The binder covers a surface of a bacterial TusA family sulfurtransferase made of several strands, the loops beside them and part of a helix. The binder is a nanobody of 125 residues, numbered sequentially along the chain rather than by an antibody scheme. Every structure and every verdict on binding here comes from calculation, with no experiment behind it.

Target: MNPEREITATKNLRGVNCPMNLVYTKVAMAALKPGEVLEIILDNGPPINNVPGSVKKEGHEVLSQTQLTDGAWSVLVRKSPQTPKSP

Starting nanobody: QVQLVESGGGSVQAGGSLRLSCAASGQTSSLYRMGWFRQAPGKEREGVAALTLELGLAYYADSVKGRFTVSLDNAKNTVYLQMNSLKPEDTALYYCAASKGAWTFGRVGYDPDYWGQGTQVTVSA

Structure prediction before any mutation:
């Protein structure tokens, strides 16, 4: 089994603009245990340009960013063991 | 316009193996994910395993990790569930499911768009 191809959850954020996509991403990440992987689906443009950076600033790891056939992006993010920031 | 047909269910002794198949037909090009749910008598339906069709990303419930493997045959539009080291607790009606959108297992109430009829798996002690 390839751990990098196993995910815990998907959050589909097609059609969701900044900043709400960041809020929804943070909520989804809060539901994961450390080391678990979230797939985030983001539109091309500002969402894919901004959300991965914000996730990294929160201390999480961006494992990959892959463009889908319809032009949206599948972004895999691993929950950090050290997430000190509270909601 | 998507039909899902399961096969491969049956009865086995604990420790045994079964492979479930789910063939999809109709407007399958719109599907994002296919997978398996199960429902034991008196219990709520729960997600077991799923696969995103484009990238092959897999989901597994904690109770089946390391024992079950989901896989895809793109040429046949068929998803498989290989079930090894079966336990009596795995006894359930297993449903194939498919979605045009994304969904999560056990964390967010999200219903797939299409369901199969179900196939029974019975594991005896």
């Amino acid at each position: 089994m390839n751990p990098e191809r196993e995910i815990t959850a998907t959050k589909n954020l097609r059609g969701v603009n900044c900043p709400m996509n960041l809020v929804y991403t943070k909520v989804a990440m809060a539901a994961l245990k450390p080391g678990e992987v979230l797939e985030i689906i983001l539109d091309n443009g500002p969402p894919i340009n901004n959300v991965p950076g914000s996730v990294k600033k929160e201390g999480h790891e961006v494992l990959s960013q892959t463009q889908l056939t319809d032009g949206a992006w599948s972004v895999l993010v691993r929950k950090s063991p050290q997430t000190p920031k509270s909601p | 316009q998507v039909q899902l047909v399961e096969s491969g269910g049956g009865s086995v002794q604990a420790g045994g193996s079964l492979r479930l198949s789910c063939a999809a037909s109709g407007q399958t090009s719109s599907l994002y994910r296919m997978g398996w749910f199960r429902q034991a008598p008196g219990k709520e339906r729960e997600g077991v395993a799923a696969l995103t069709l484009e990238l092959g990303l897999a989901y597994y419930a904690d109770s089946v990790k390391g024992r079950f493997t989901v896989s895809l045959d793109n040429a046949k539009n068929t998803v498989y569930l290989q079930m090894n080291s079966l336990k009596p607790e795995d006894t359930a009606l297993y449903y194939c499911a498919a979605s045009k959108g994304a969904w999560t297992f056990g964390r967010v109430g999200y219903d797939p768009d299409y369901w199969g009829q179900g196939t029974q798996v019975t594991v005896s002690a």

Changes are always to the binder. Each mutant is compared with its parent, the best design so far.

The first mutant combines R33K, E54V and Y59N. R33 hydrogen-bonds to target T10 and E54 to target T69, while Y59 lies along target I7, T8 and A9 and bonds to target E39. The combination is predicted to weaken binding and is dropped. The mutant cannot be placed reliably on the target, so lost hydrogen bonds and ring packing are only a plausible explanation.

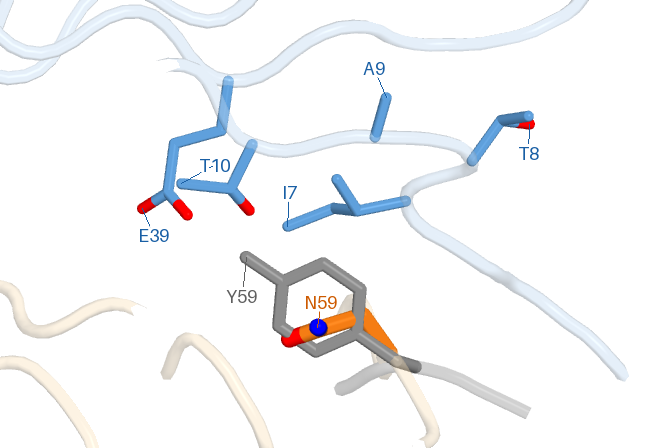
Y59N near target I7, T8, A9, T10 and E39, with the old side chain gray, the new one orange and target residues blue. Each close-up shows one of several predicted models, with close polar atoms joined by dashes; the text counts only contacts that most of the models share.

Next come L55S, L57V and R107V. L55 rests on target T66 and L68, L57 nestles among target R5, I7, E39 and L76, and R107 forms a salt bridge with target E36. Calculations indicate that these changes strongly disfavor complex formation, so the parent stays. No trustworthy complex emerges, but shortening both leucines and removing the charge probably costs both nonpolar burial and electrostatic attraction.

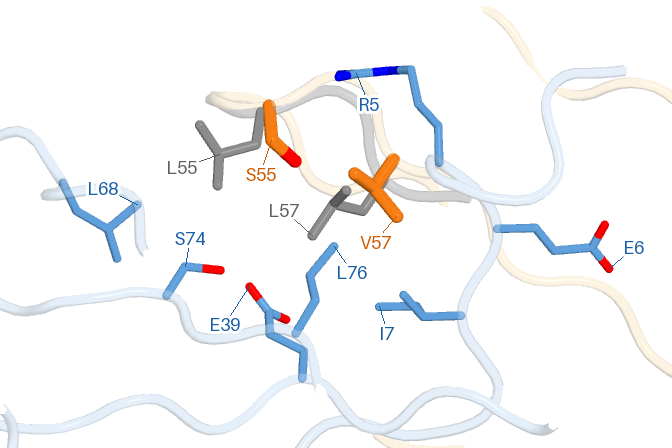
L57V and L55S laid onto the parent's pose, near target R5, I7, L68 and L76.

E54S, L57N and T104H alter the side chains meeting target T69, the patch around target I7 and L76, and target T10, respectively. My read of the prediction: probably a large loss in affinity, and nothing is kept. The binding geometry is uncertain. Asparagine is close to leucine in size, but its amide may be costly to bury against greasy neighbors.

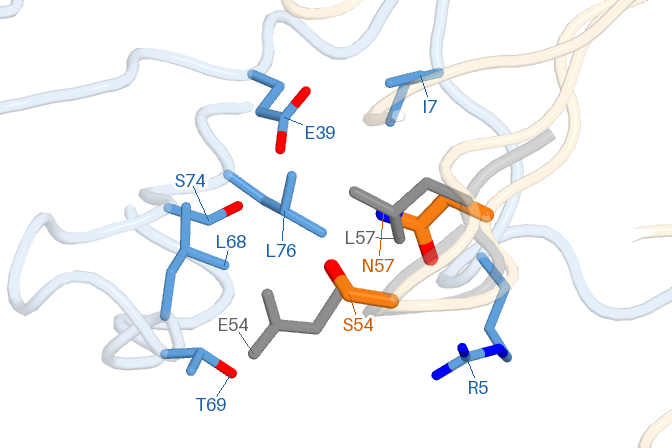
L57N and E54S laid onto the parent's pose, near target I7, L68, T69 and L76.

R33E, E54L and L55M replace the hydrogen-bond partners of target T10 and T69 and the leucine against target T66 and L68. In predicted binding, this is a long step backward from the parent, which stands. With no dependable structure, I can only suspect the charge reversal or leucine's inability to make glutamate's hydrogen bonds.

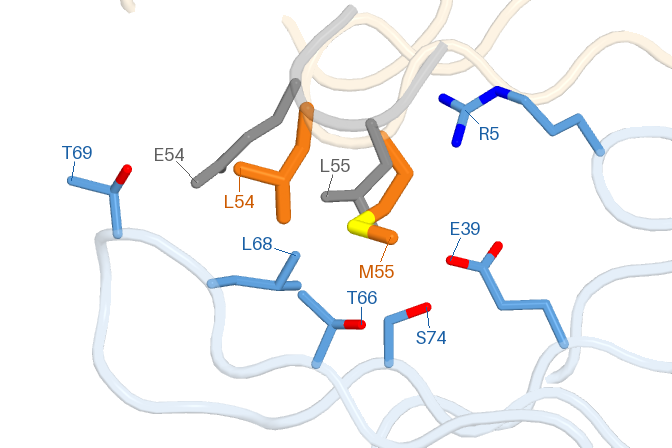
L55M and E54L laid onto the parent's pose, near target T66, L68 and T69.

The next mutant carries A58R, G101P and G106L. A58 pairs its backbone with target R5 and I7, and neither CDR3 glycine has a lasting contact. Mutant versus parent in predicted binding: advantage to the mutant, which becomes the parent. R58 keeps the backbone pairing and adds a salt bridge to target E4. The backbones of L106 and A102 bond to target T10 and N12, respectively, and P101 grazes target N12. The new charge pair and a less flexible loop may both contribute.

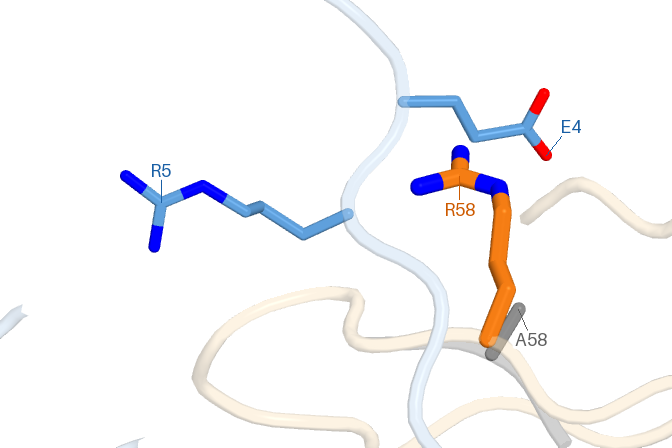
A58R beside target E4 and R5.

A102G, T104I and D111S follow. A102 bonds to target N12, T104 brushes target T10 through N12, and D111 has no stable partner. With these changes, the modelled association seems to deteriorate, so they are set aside. I104 gains a backbone bond to target T10, but G102 loses the bond to target N12 and F105 leaves target L38. The loop's rearrangement may cost more than it returns.

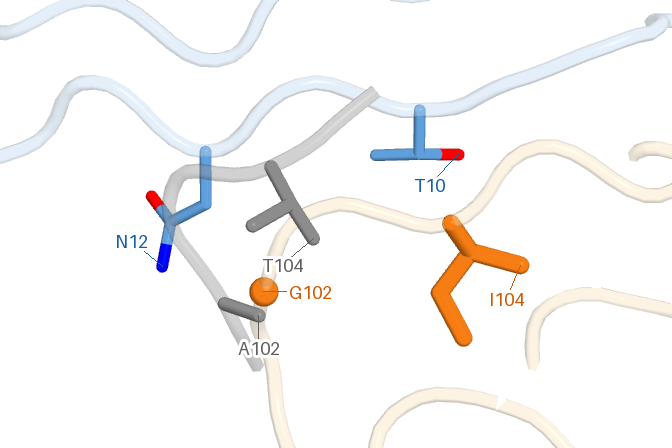
T104I and A102G near target T10 and N12, with the parent laid onto the new pose.

E54M and Y59N remove the glutamate bonded to target T69 and the ring spanning target I7 through A9. The pair is predicted to weaken binding greatly and is discarded. No convincing pose results. Every replacement of E54 has removed its carboxylate and fared badly, suggesting that it matters, though other changes always came along.

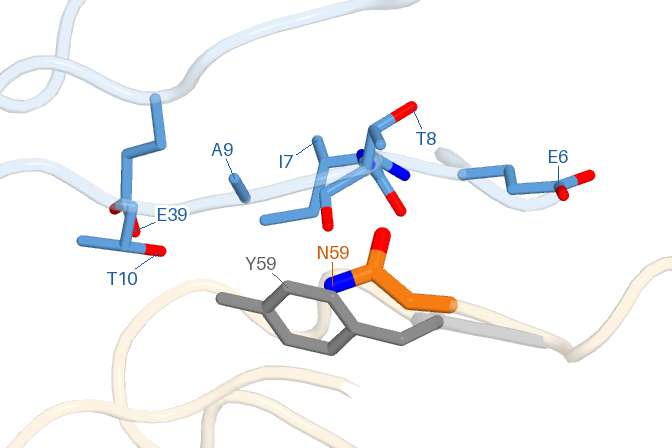
Y59N laid onto the parent's pose, near target I7, T8, A9 and T10.

L57Q, A102K and L106S affect the leucine against target I7 and L76 and the residues whose backbones bond to target N12 and T10. Calculations indicate that the set strongly disfavors complex formation, and the parent remains. The mutant's placement is unresolved, but a polar group at binder position 57 again looks like a possible liability.

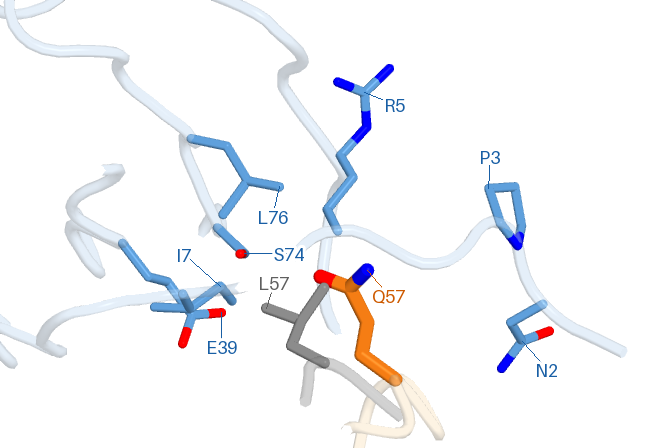
L57Q among target R5, I7, E39 and L76.

P101G, A102G and F105Y alter two residues beside target N12 and the ring touching target A9, A28, A31, L32 and L38. My read of the model: probably no real difference in affinity, so the parent is retained. Y105 settles on target A9 and K11, and both glycines lack steady contacts. W103 picks up target T10 and I41 and a backbone bond to target N12, which may compensate.

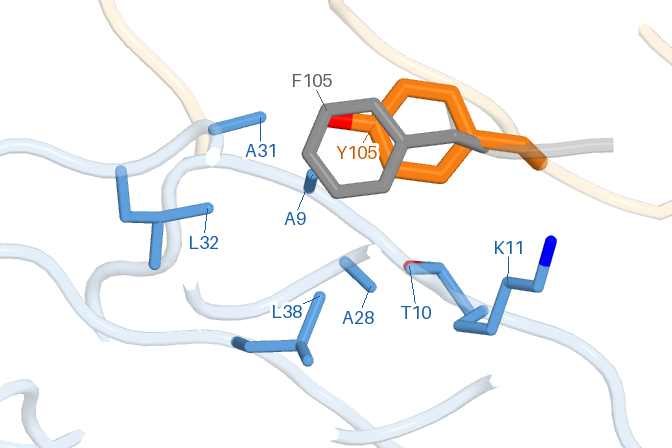
F105Y near target A9, K11, A28, A31, L32 and L38.

T104I and F105L change the threonine skimming target T10 and that same ring by the target helix. In predicted binding, this is neither a gain nor a loss, and the parent stays. I104 pairs its backbone with target T10, L105 moves to target T8, and Y59 loses its packing against target I7 and T8. The exchanges appear to cancel.

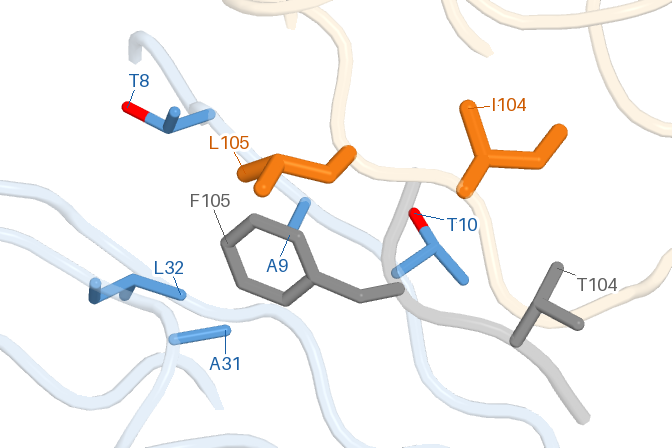
F105L and T104I near target T8, T10, A31 and L32, with the parent laid onto the new pose.

F105L now comes with D111S, again replacing the ring by the target helix, along with an aspartate lacking steady contacts. Mutant versus parent in computed binding: advantage to the mutant, and both changes carry forward. L105 lies against target T8, W103 gains target A9, and P101 meets target N12. These gains also appeared in the preceding tie, and S111 has no stable partner, so they do not explain the difference.

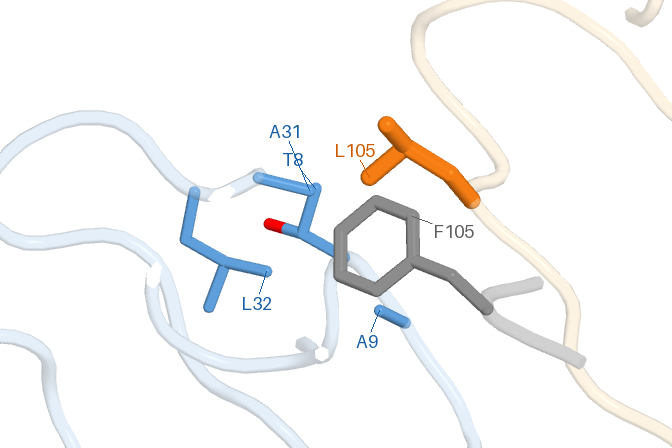
F105L near target T8, A9, A31 and L32, with the parent laid onto the new pose.

Next are R33V, A102G and T104I. In this parent, R33 and the T104 backbone both bond to target T10, while A102 only grazes target T10 and N12. With these changes, the modelled association seems to improve, and all three are adopted. G102 pairs its backbone with target N12. I104 keeps its backbone bond and adds packing against target T10, which V33 scarcely reaches. A102G and T104I were part of an earlier losing mutant, so their value probably depends on their neighbors, perhaps on room freed by the smaller V33.

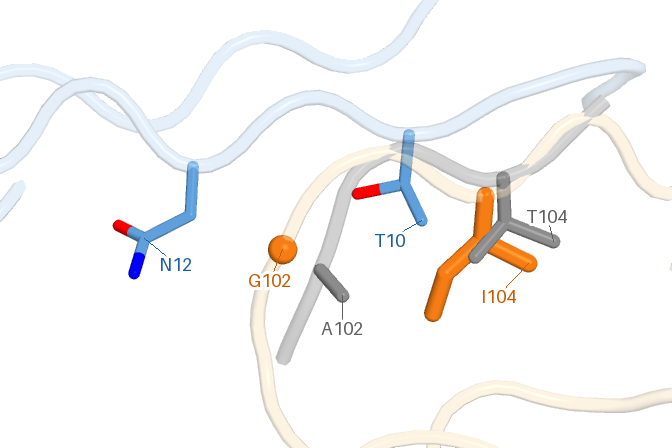
T104I and A102G beside target T10 and N12.

V33D, L57F and L105I replace the valine near target T10, the leucine on target I7 and L76, and the leucine on target T8. Together they are predicted to weaken binding sharply, and none is kept. F57 retains leucine's partners, but I105 leaves target T8 and W103 loses target A9 and T10. Isoleucine's branching may distort the loop, although a crowded F57 or a poorly solvated D33 could also be responsible.

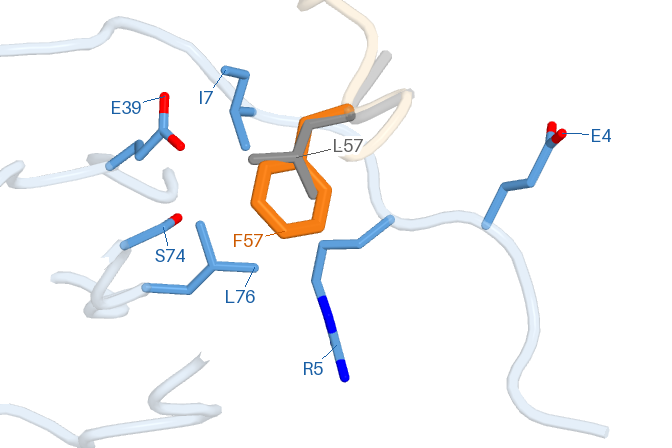
L57F among target R5, I7, E39 and L76.

L53T, K100P and P112I all concern residues with no sustained hold on the target. Calculations indicate that they favor complex formation, making this mutant the parent. The new residues have no steady contacts either, and R107 loses a hydrogen bond to the backbone of target A31. Contacts do not account for the gain, though relocating a proline might help CDR3 adopt its bound shape.

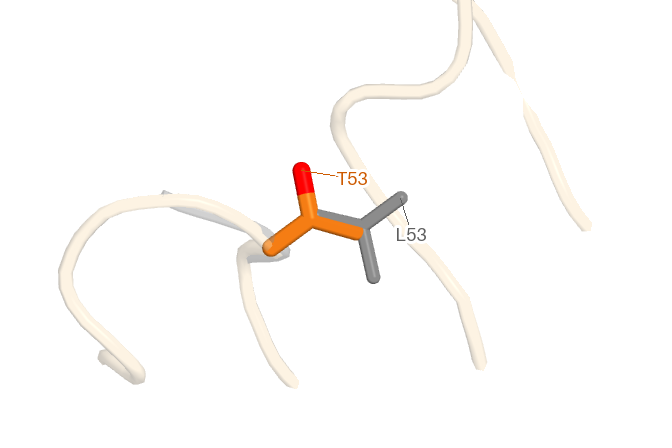
L53T, with no target residue close enough to be drawn.

Y59W and P101R enlarge the residues resting on target T8 and N12, respectively. My read of the prediction: probably a large loss in affinity, so the parent holds. W59 shifts to target I7, and R101 finds no lasting partner. Lost proline packing and rigidity may be to blame, or the bulkier ring may fit poorly.

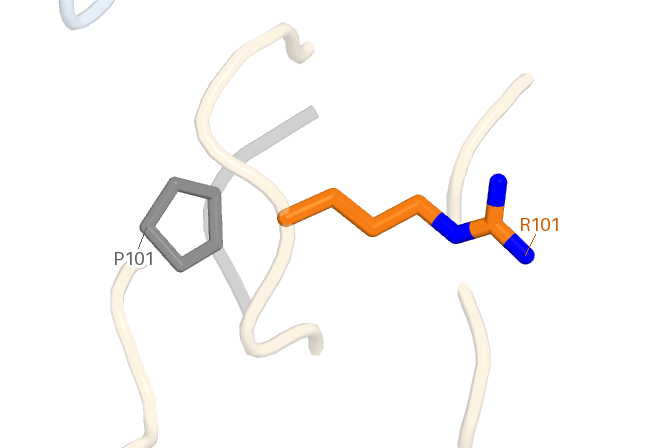
P101R with the parent laid onto the new pose and no target residue close enough to be drawn.

P101S, G102T and R107M alter two residues engaging target N12 and the arginine that lies on target T8 and pairs with target E36. In predicted binding, this is a major step backward, and the changes are dropped. T102 preserves the backbone bond and packs against target N12, but S101 disengages and M107 only brushes target T8 and E36. Losing the salt bridge and proline contact plausibly outweighs any relief of repulsion from target K33.

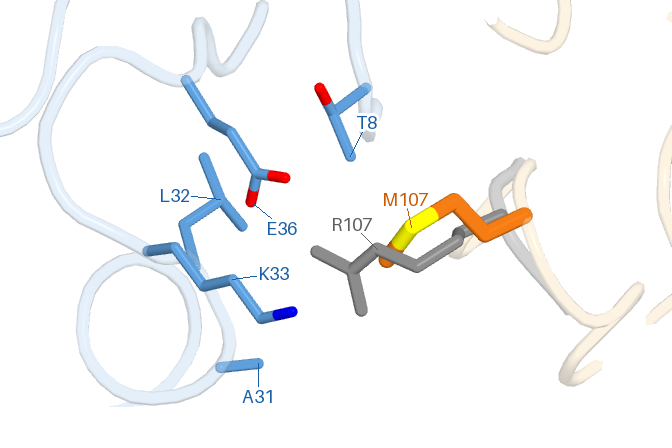
R107M near target T8, K33 and E36.

The best design overall is the mutant that introduced L53T, K100P and P112I, which also inherits R33V, A58R, G101P, A102G, T104I, F105L, G106L and D111S. It is predicted to bind far better than the start, with a confidently modelled interface.

Final nanobody: QVQLVESGGGSVQAGGSLRLSCAASGQTSSLYVMGWFRQAPGKEREGVAALTTELGLRYYADSVKGRFTVSLDNAKNTVYLQMNSLKPEDTALYYCAASPPGWILLRVGYSIDYWGQGTQVTVSA

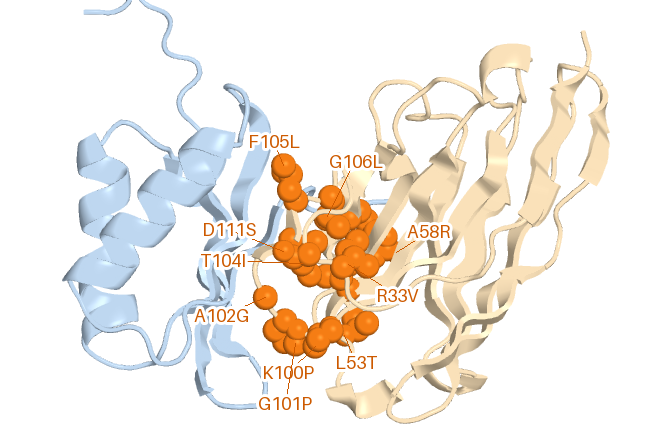
The whole final complex, with the target pale blue, the binder pale orange and side chains that differ from the start as orange spheres.

The predictions favor a binder that follows the target's N-terminal stretch with backbone hydrogen bonds: R58 to target R5 and I7, L106 to target T8, I104 to target T10, and G102 to target N12. Around these they favor nonpolar packing, with L55 on target T66 and L68, L57 on target I7 and L76, Y59 on target T8, P101 on target N12, and W103 between the target's strand and helix. Positive side chains at binder positions 58, 65 and 107 complement target E4, E6 and E36, while binder Y32 and E54 supply hydrogen bonds to target E39 and T69.

The predictions argue against making binder position 57 polar or changing its size, replacing binder E54 or Y59, putting an acid at binder position 33, or neutralizing binder R107. Since every mutant combines changes, these preferences are inferences, and those in CDR3 appear especially dependent on the surrounding sequence.